Client: Which surface does this minibinder cover on its target, the plasmid stabilization protein ParE from Niveispirillum?

The target: MARYRLAPAARSDVAEILVHSHQMFGPLARRRYRGLMETAFRLVAEQPRRSGAAVRPDLGEGLLQFHLRHCPDAALRDGRVQRPCHALYYRVVEPGLVDILRVLHDRMDPRRHVDNDN

The starting binder: MSKEELRRAYYELALILFDNMSDERAGRVISRLSEILKEAPDDPEGRERIAERMVKIVLSEIAEEAEEEAEQ

This is the structural model for those sequences.
Amino acid sequence: MARYRLAPAARSDVAEILVHSHQMFGPLARRRYRGLMETAFRLVAEQPRRSGAAVRPDLGEGLLQFHLRHCPDAALRDGRVQRPCHALYYRVVEPGLVDILRVLHDRMDPRRHVDNDN
Amino acid sequence: MSKEELRRAYYELALILFDNMSDERAGRVISRLSEILKEAPDDPEGRERIAERMVKIVLSEIAEEAEEEAEQ
């Protein structure tokens, strides 16, 4: 079974996104965004080079990017997220295992925030 | 305790709140922790005391939530 791990920085990114979503838009928005991110984590773990994934050698060897906008509307029953604004940055560690290194907002420059040793 | 470690602790506690209580209570507790975090002193020992305070608050709120559920 394909699996993923959240690096410490990615786990912090997720928590910050969820707190912000909760404070700005309420608990329903937070639940929807959490479901979107969890779905995307699973999808890239199952198929790292899936449709919507981009190879990012400029960020490091083996680095992949998947913007949440490419996640199908298979989000949780609480509904879809209208304008996802984050992308996953990840790498295949071994067959069947993906490390999620960062989850960064569209406005952030991943070259300044992605650390392959996280 | 560094500034980054304290920030990380706050967000880890927020995830715990989201998983262990109602959304309304989680939001209220997060707001309280946010205010406490703003007052964190600029020294490692002071930041450690703030982190300990936040943990105690979260544990107390989780216990209170469980007690209220048992009464229903």
């Amino acid at each position: 079974m394909a699996r993923y791990r959240l690096a410490p920085a990615a786990r912090s990114d997720v928590a910050e996104i969820l707190v912000h979503s909760h404070q700005m838009f309420g608990p329903l928005a937070r639940r929807r965004y959490r479901g979107l991110m969890e779905t995307a984590f699973r999808l890239v773990a199952e198929q790292p080079r899936r449709s919507g994934a981009a190879v990012r050698p400029d960020l490091g060897e083996g680095l992949l990017q998947f913007h949440l906008r490419h996640c199908p509307d298979a989000a949780l029953r609480d509904g879809r997220v209208q304008r996802p604004c984050h992308a996953l940055y990840y790498r295949v560690v071994e067959p069947g295992l993906v490390d999620i290194l960062r989850v960064l907002h569209d406005r952030m420059d991943p070259r300044r925030h992605v650390d392959n040793d996280n | 305790m560094s500034k980054e470690e304290l920030r990380r602790a706050y967000y880890e506690l927020a995830l715990i709140l989201f998983d262990n209580m109602s959304d309304e209570r989680a939001g209220r507790v997060i707001s309280r922790l946010s205010e406490i975090l703003k007052e964190a002193p600029d020294d490692p020992e002071g930041r450690e005391r703030i982190a300990e305070r936040m943990v105690k608050i979260v544990l107390s709120e989780i216990a209170e939530e469980a007690e209220e559920e048992a009464e229903q």

Consultant: A helical face, running from ParE's Arg11 to Arg34. All structures and outcomes here come from computation, not from experiment. Each variant is built on and compared with the template, the best design so far.

Client: What happens with methionine in place of the binder's Arg7, leucine for Tyr11, tryptophan for Glu12 and asparagine for Asp23?

Consultant: Computed binding drops sharply, with no reliable placement on the target. In the template, Tyr11 lies against ParE's Ala15, Glu16 and Val19, while Arg7, Glu12 and Asp23 form salt bridges to ParE's Glu16, Arg11 and the Arg30/Arg31 pair, respectively. Removing all three charges plausibly contributes.

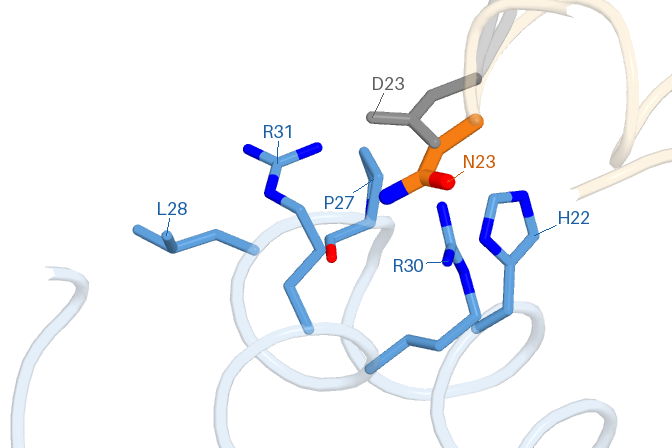
Asparagine replacing Asp23, overlaid on the template's pose near ParE's Pro27, Arg30 and Arg31, with old side chain gray, new orange and target residues blue. Each close-up shows one of several predicted models, with close polar atoms joined by dashes; a bond that most other predictions lack is treated as absent in the text.

Client: And histidine in place of Arg8, phenylalanine for Tyr11, proline for Glu12 and serine for Asp19?

Consultant: That comes out far behind in the prediction, its docking uncertain. Proline may distort the first helix, and the acids that paired with ParE's Arg11 and Arg34 are gone.

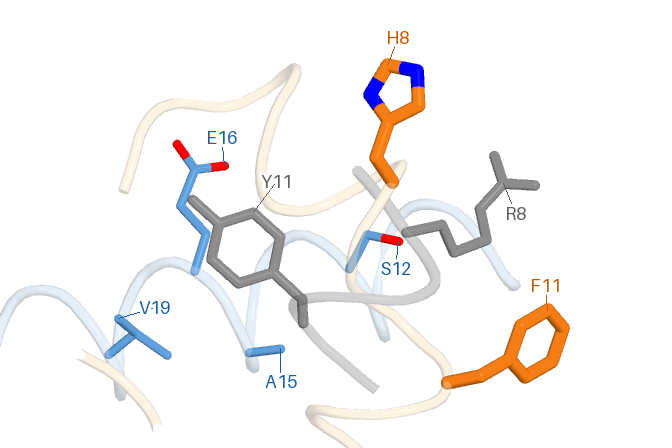
Phenylalanine at 11 and histidine at 8, overlaid on the template's pose by ParE's Ser12, Ala15, Glu16 and Val19.

Client: Serine in place of Ala14?

Consultant: It is a poorer predicted binder, lacking a dependable pose. Ala14 only grazes ParE's Val19, but a hydroxyl may be unwelcome beside that nonpolar side chain, and serine favors helices less.

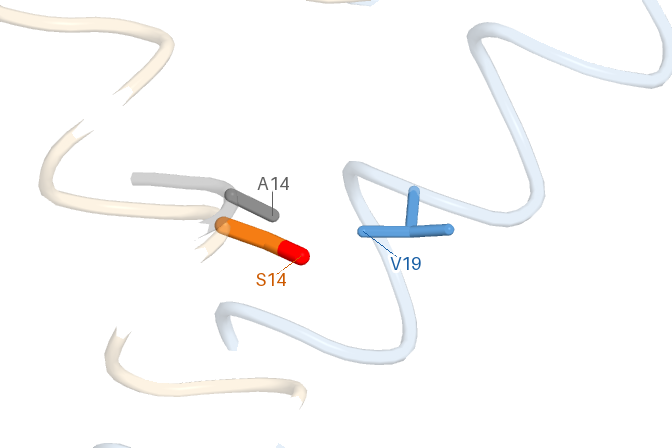
Serine replacing Ala14, near ParE's Val19.

Client: Arginine in place of Leu15, histidine for Phe18, serine for Asp23 and leucine for Gly27?

Consultant: The variant underperforms badly in silico and has no trustworthy pose. Leu15 rests on ParE's Arg11 and Ala15, and Phe18 on its Leu18, Val19, His22 and Arg30. Polar replacements probably weaken this hydrophobic center.

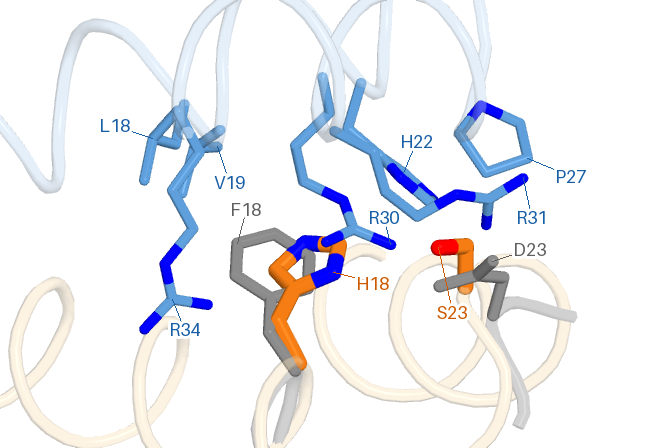
Histidine at 18 and serine at 23, overlaid on the template's pose by ParE's Leu18, Val19, His22 and Arg30.

Client: Tryptophan in place of Tyr11, histidine for Glu12, glutamate for Leu15 and valine for Ile30?

Consultant: These are predicted to impair binding severely, leaving the complex ill defined. Tryptophan may crowd Tyr11's site, and glutamate brings a charge to where Leu15 covered ParE's Ala15.

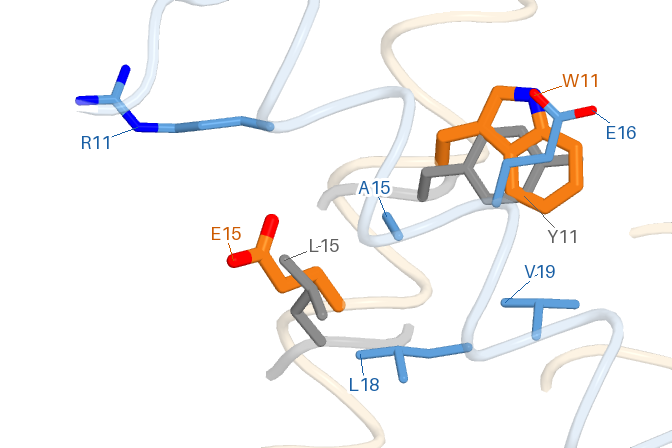
Tryptophan at 11 and glutamate at 15, by ParE's Arg11, Ala15, Glu16 and Val19.

Client: Glutamate in place of Arg8, with aspartate for Tyr11?

Consultant: Computed binding goes far down, and no clear pose emerges. Arg8 merely brushed ParE's Ser12, so I suspect the aspartate, which trades a packing ring for negative charge near ParE's Glu16.

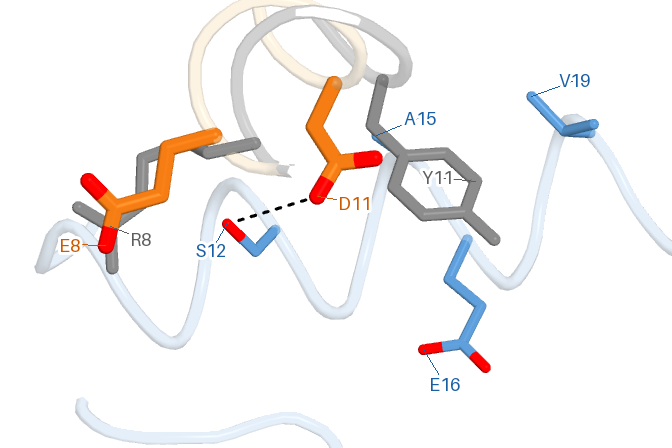
Aspartate at 11 and glutamate at 8, by ParE's Ser12, Ala15, Glu16 and Val19.

Client: Arginine in place of Glu12, tyrosine for Phe18, alanine for Asp23 and leucine for Ile30?

Consultant: A much poorer predicted binder results, with doubtful placement. The new arginine could repel ParE's Arg11, and alanine cannot pair with ParE's Arg30 and Arg31.

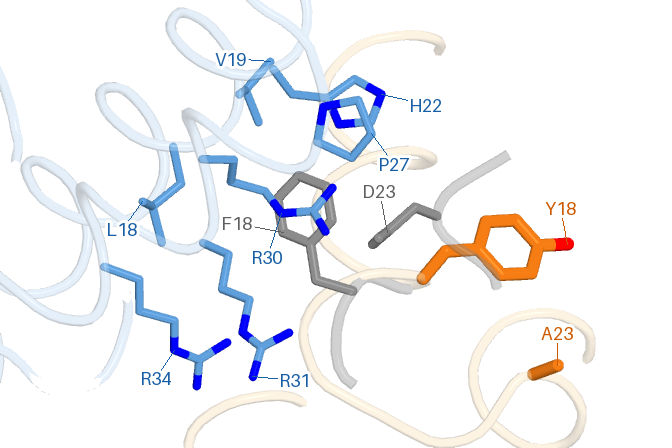
Tyrosine at 18 and alanine at 23, by ParE's His22, Pro27, Arg30 and Arg31.

Client: Leucine in place of Tyr11, aspartate for Glu12, phenylalanine for Arg47 and aspartate for Glu68?

Consultant: This outperforms in silico and becomes the template. Leu11 keeps ParE's Ala15 and Glu16, giving up Val19 for Ser12. Asp12 retains the salt bridge to ParE's Arg11, though not the packing. The other two, in the third helix, make no lasting target contact. No substitution can be credited alone, but leucine's earlier setback probably came from its companions.

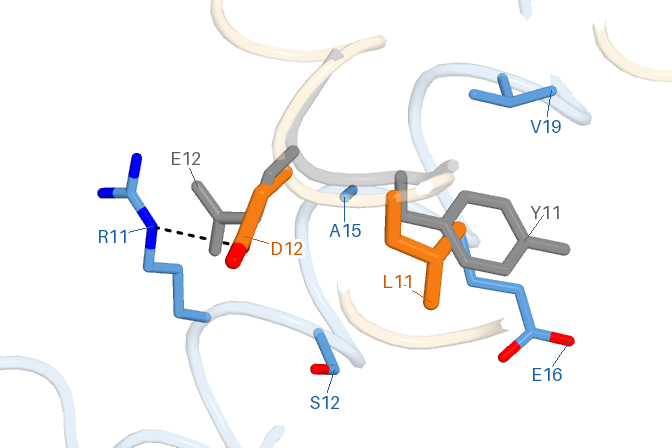
Leucine at 11 and aspartate at 12, by ParE's Arg11, Ser12, Ala15 and Glu16.

Client: Methionine in place of Ile36?

Consultant: Computed binding goes up, so methionine is kept. Neither side chain at this second-helix position steadily touches ParE, so contacts don't explain the gain.

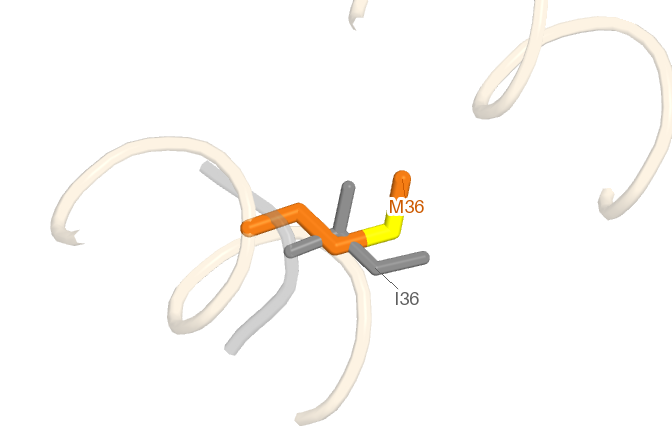
Methionine replacing Ile36, with no target residue close enough to draw.

Client: Arginine in place of Lys3, lysine for Arg7, arginine for Glu48 and lysine for Leu59?

Consultant: The set comes out ahead in the prediction and is carried forward. Lys7 preserves the salt bridge to ParE's Glu16, so either basic residue can supply it. The rest lie outside the interface, leaving the gain's source unclear.

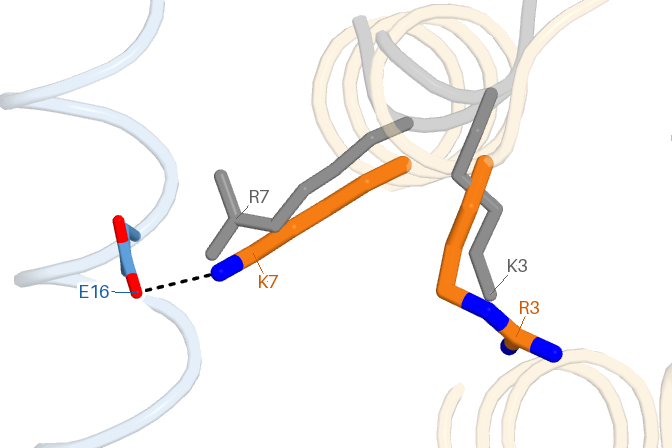
Lysine at 7 and arginine at 3, with ParE's Glu16.

Client: Isoleucine in place of Leu17, with arginine for Glu35?

Consultant: They are predicted to improve binding, and both join the template. Neither holds a target contact, but the binder's Ile30 now packs against ParE's Val19, which it previously skimmed. A small shift between the binder's helices may be responsible.

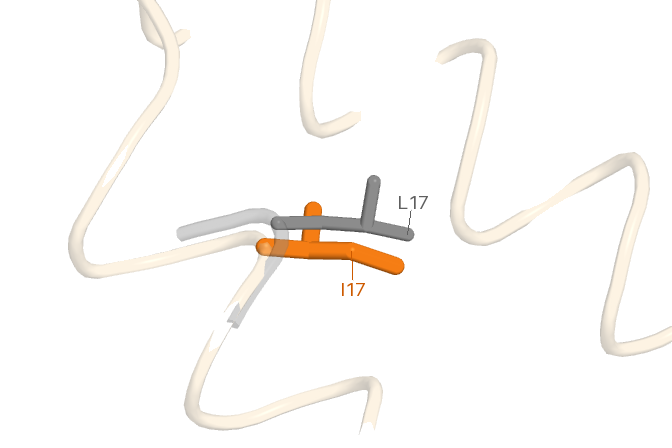
Isoleucine replacing Leu17, with no target residue near enough to show.

Client: Arginine in place of Leu11, isoleucine for Leu15, serine for Asp23 and aspartate for Ser34?

Consultant: The variant falls far behind in the prediction, without a credible pose. Arginine puts a long, charged chain where Leu11 covered ParE's Ala15, and serine forfeits Asp23's salt bridges; either could be costly.

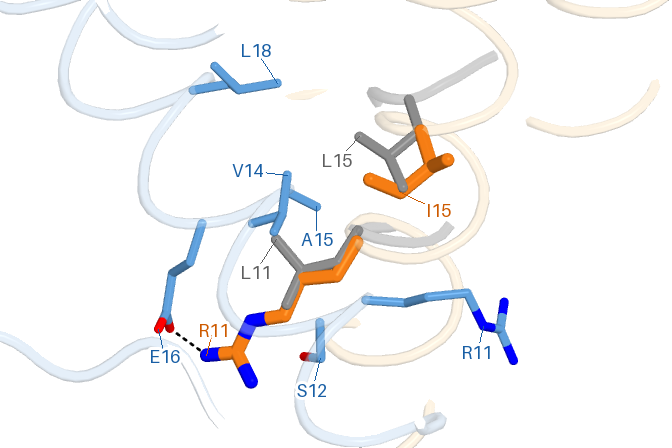
Arginine at 11 and isoleucine at 15, by ParE's Arg11, Ser12, Ala15 and Glu16.

Client: Glutamate in place of Arg8, proline for Tyr10, leucine for Ala14 and tyrosine for Asp23?

Consultant: Computed binding falls steeply, and the docking is unresolved. Proline likely disrupts the first helix, leucine may crowd ParE's Val19, and tyrosine offers no charge to ParE's Arg30 and Arg31.

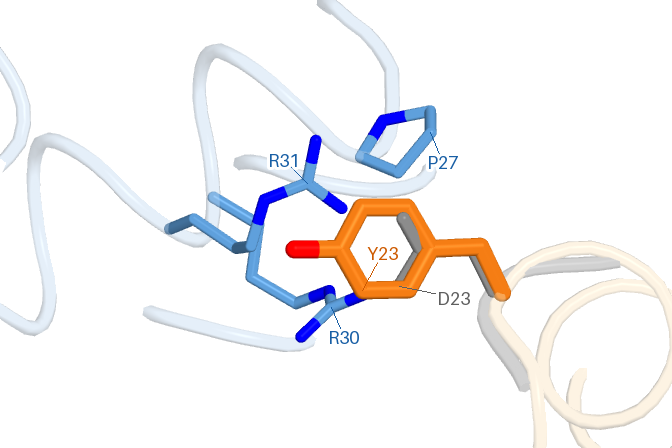
Tyrosine replacing Asp23, overlaid on the template's pose by ParE's Pro27, Arg30 and Arg31.

Client: Asparagine in place of both Lys7 and Leu11, tryptophan for Asp12 and glutamine for Phe18?

Consultant: It underperforms heavily in silico, with no convincing arrangement. Asp12 by now hardly reaches ParE's Arg11, so likelier causes are losing Lys7's salt bridge and the nonpolar packing of Leu11 and Phe18.

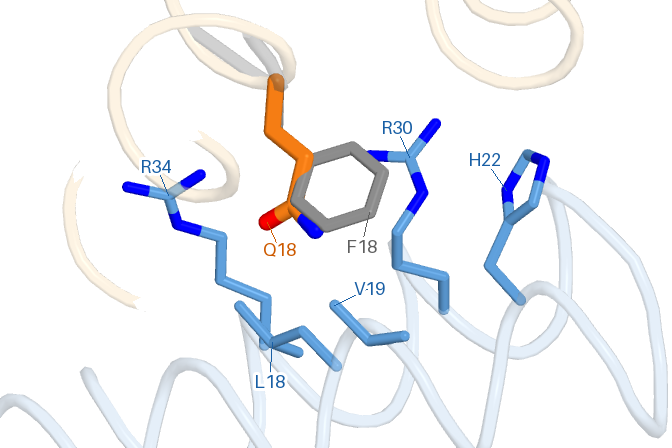
Glutamine replacing Phe18, overlaid on the template's pose by ParE's Leu18, Val19, His22 and Arg30.

Client: Tyrosine in place of both Phe18 and Asp23, lysine for Gly27 and glutamine for Ser34?

Consultant: This is a far poorer predicted binder, its position uncertain. Gly27 and Ser34 lightly touch ParE's His22 and Gln23, respectively, so larger residues may not fit. Asp23's charge also disappears, so the hydroxyl at 18 cannot be singled out.

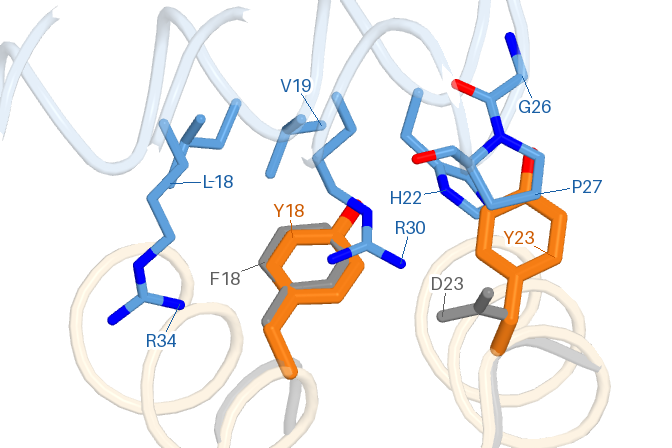
Tyrosines at 18 and 23, overlaid on the template's pose by ParE's His22, Pro27 and Arg30.

Client: Phenylalanine in place of Lys7, valine for Leu11, asparagine for Asp12 and glutamine for Phe18?

Consultant: Together they are predicted to impair binding greatly, and no firm pose remains. Phenylalanine cannot form a salt bridge with ParE's Glu16, valine is shorter than leucine, and glutamine probably cannot reproduce Phe18's broad packing.

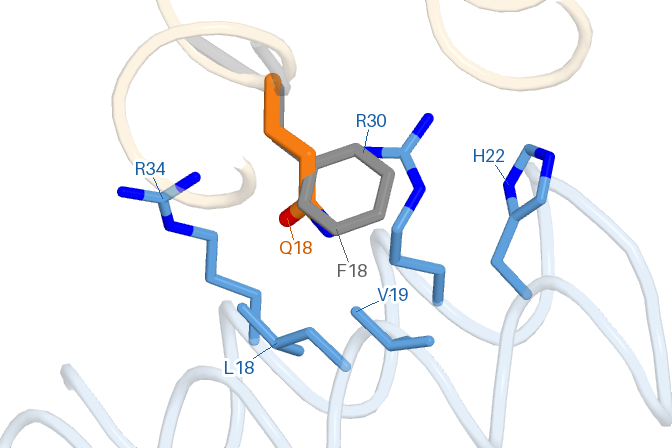
Glutamine at 18, overlaid on the template's pose among ParE's Leu18, Val19, His22, Arg30 and Arg34.

Client: Threonine in place of Ser2, tyrosine for Leu11, alanine for Glu39 and valine for Ile50?

Consultant: Computed binding goes down, so the template stands. Tyrosine touches ParE's Ser12, Ala15 and Glu16 as leucine did, but Lys7 loses its salt bridge to Glu16. The ring may displace that lysine, although it coexisted with Arg7's bridge, and the three substitutions outside the interface could contribute.

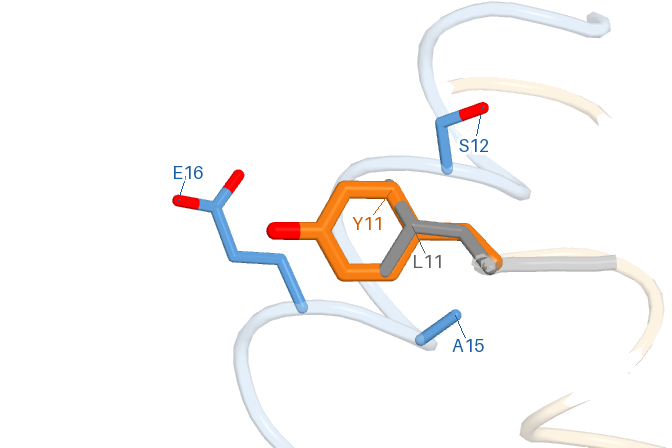
Tyrosine replacing Leu11, by ParE's Ser12, Ala15 and Glu16.

Client: Which design is best overall?

Consultant: The template that gained Ile17 and Arg35. It comes out far ahead of the start in the prediction, with a confidently modelled interface.

Its sequence: MSREELKRAYLDLALIIFDNMSDERAGRVISRLSRMLKEAPDDPEGFRRIAERMVKIVKSEIAEEAEDEAEQ

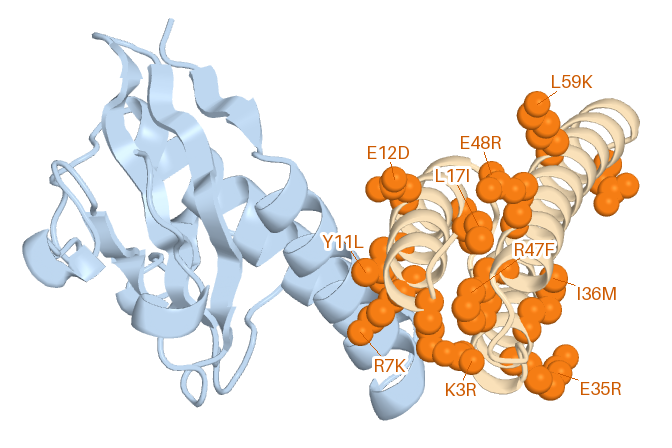
The final complex, with ParE pale blue, the binder pale orange and side chains differing from the start as orange spheres.

Client: So what does this target want from a binder?

Consultant: The predictions favor a nonpolar center flanked by complementary charges. In the center, the binder's Leu11 and Leu15 cover ParE's Ala15, Phe18 lies against ParE's Leu18, Val19, His22 and Arg30, and Ile30 adds packing on that valine. At the edges, lysine or arginine at binder position 7 pairs with ParE's Glu16, Asp19 with ParE's Arg34, and Asp23 with ParE's Arg30 and Arg31.

They disfavor polar residues at binder positions 11, 15 and 18, serine at 14, prolines in the first helix and loss of those edge charges. Most of these substitutions came in groups, so their individual costs remain uncertain.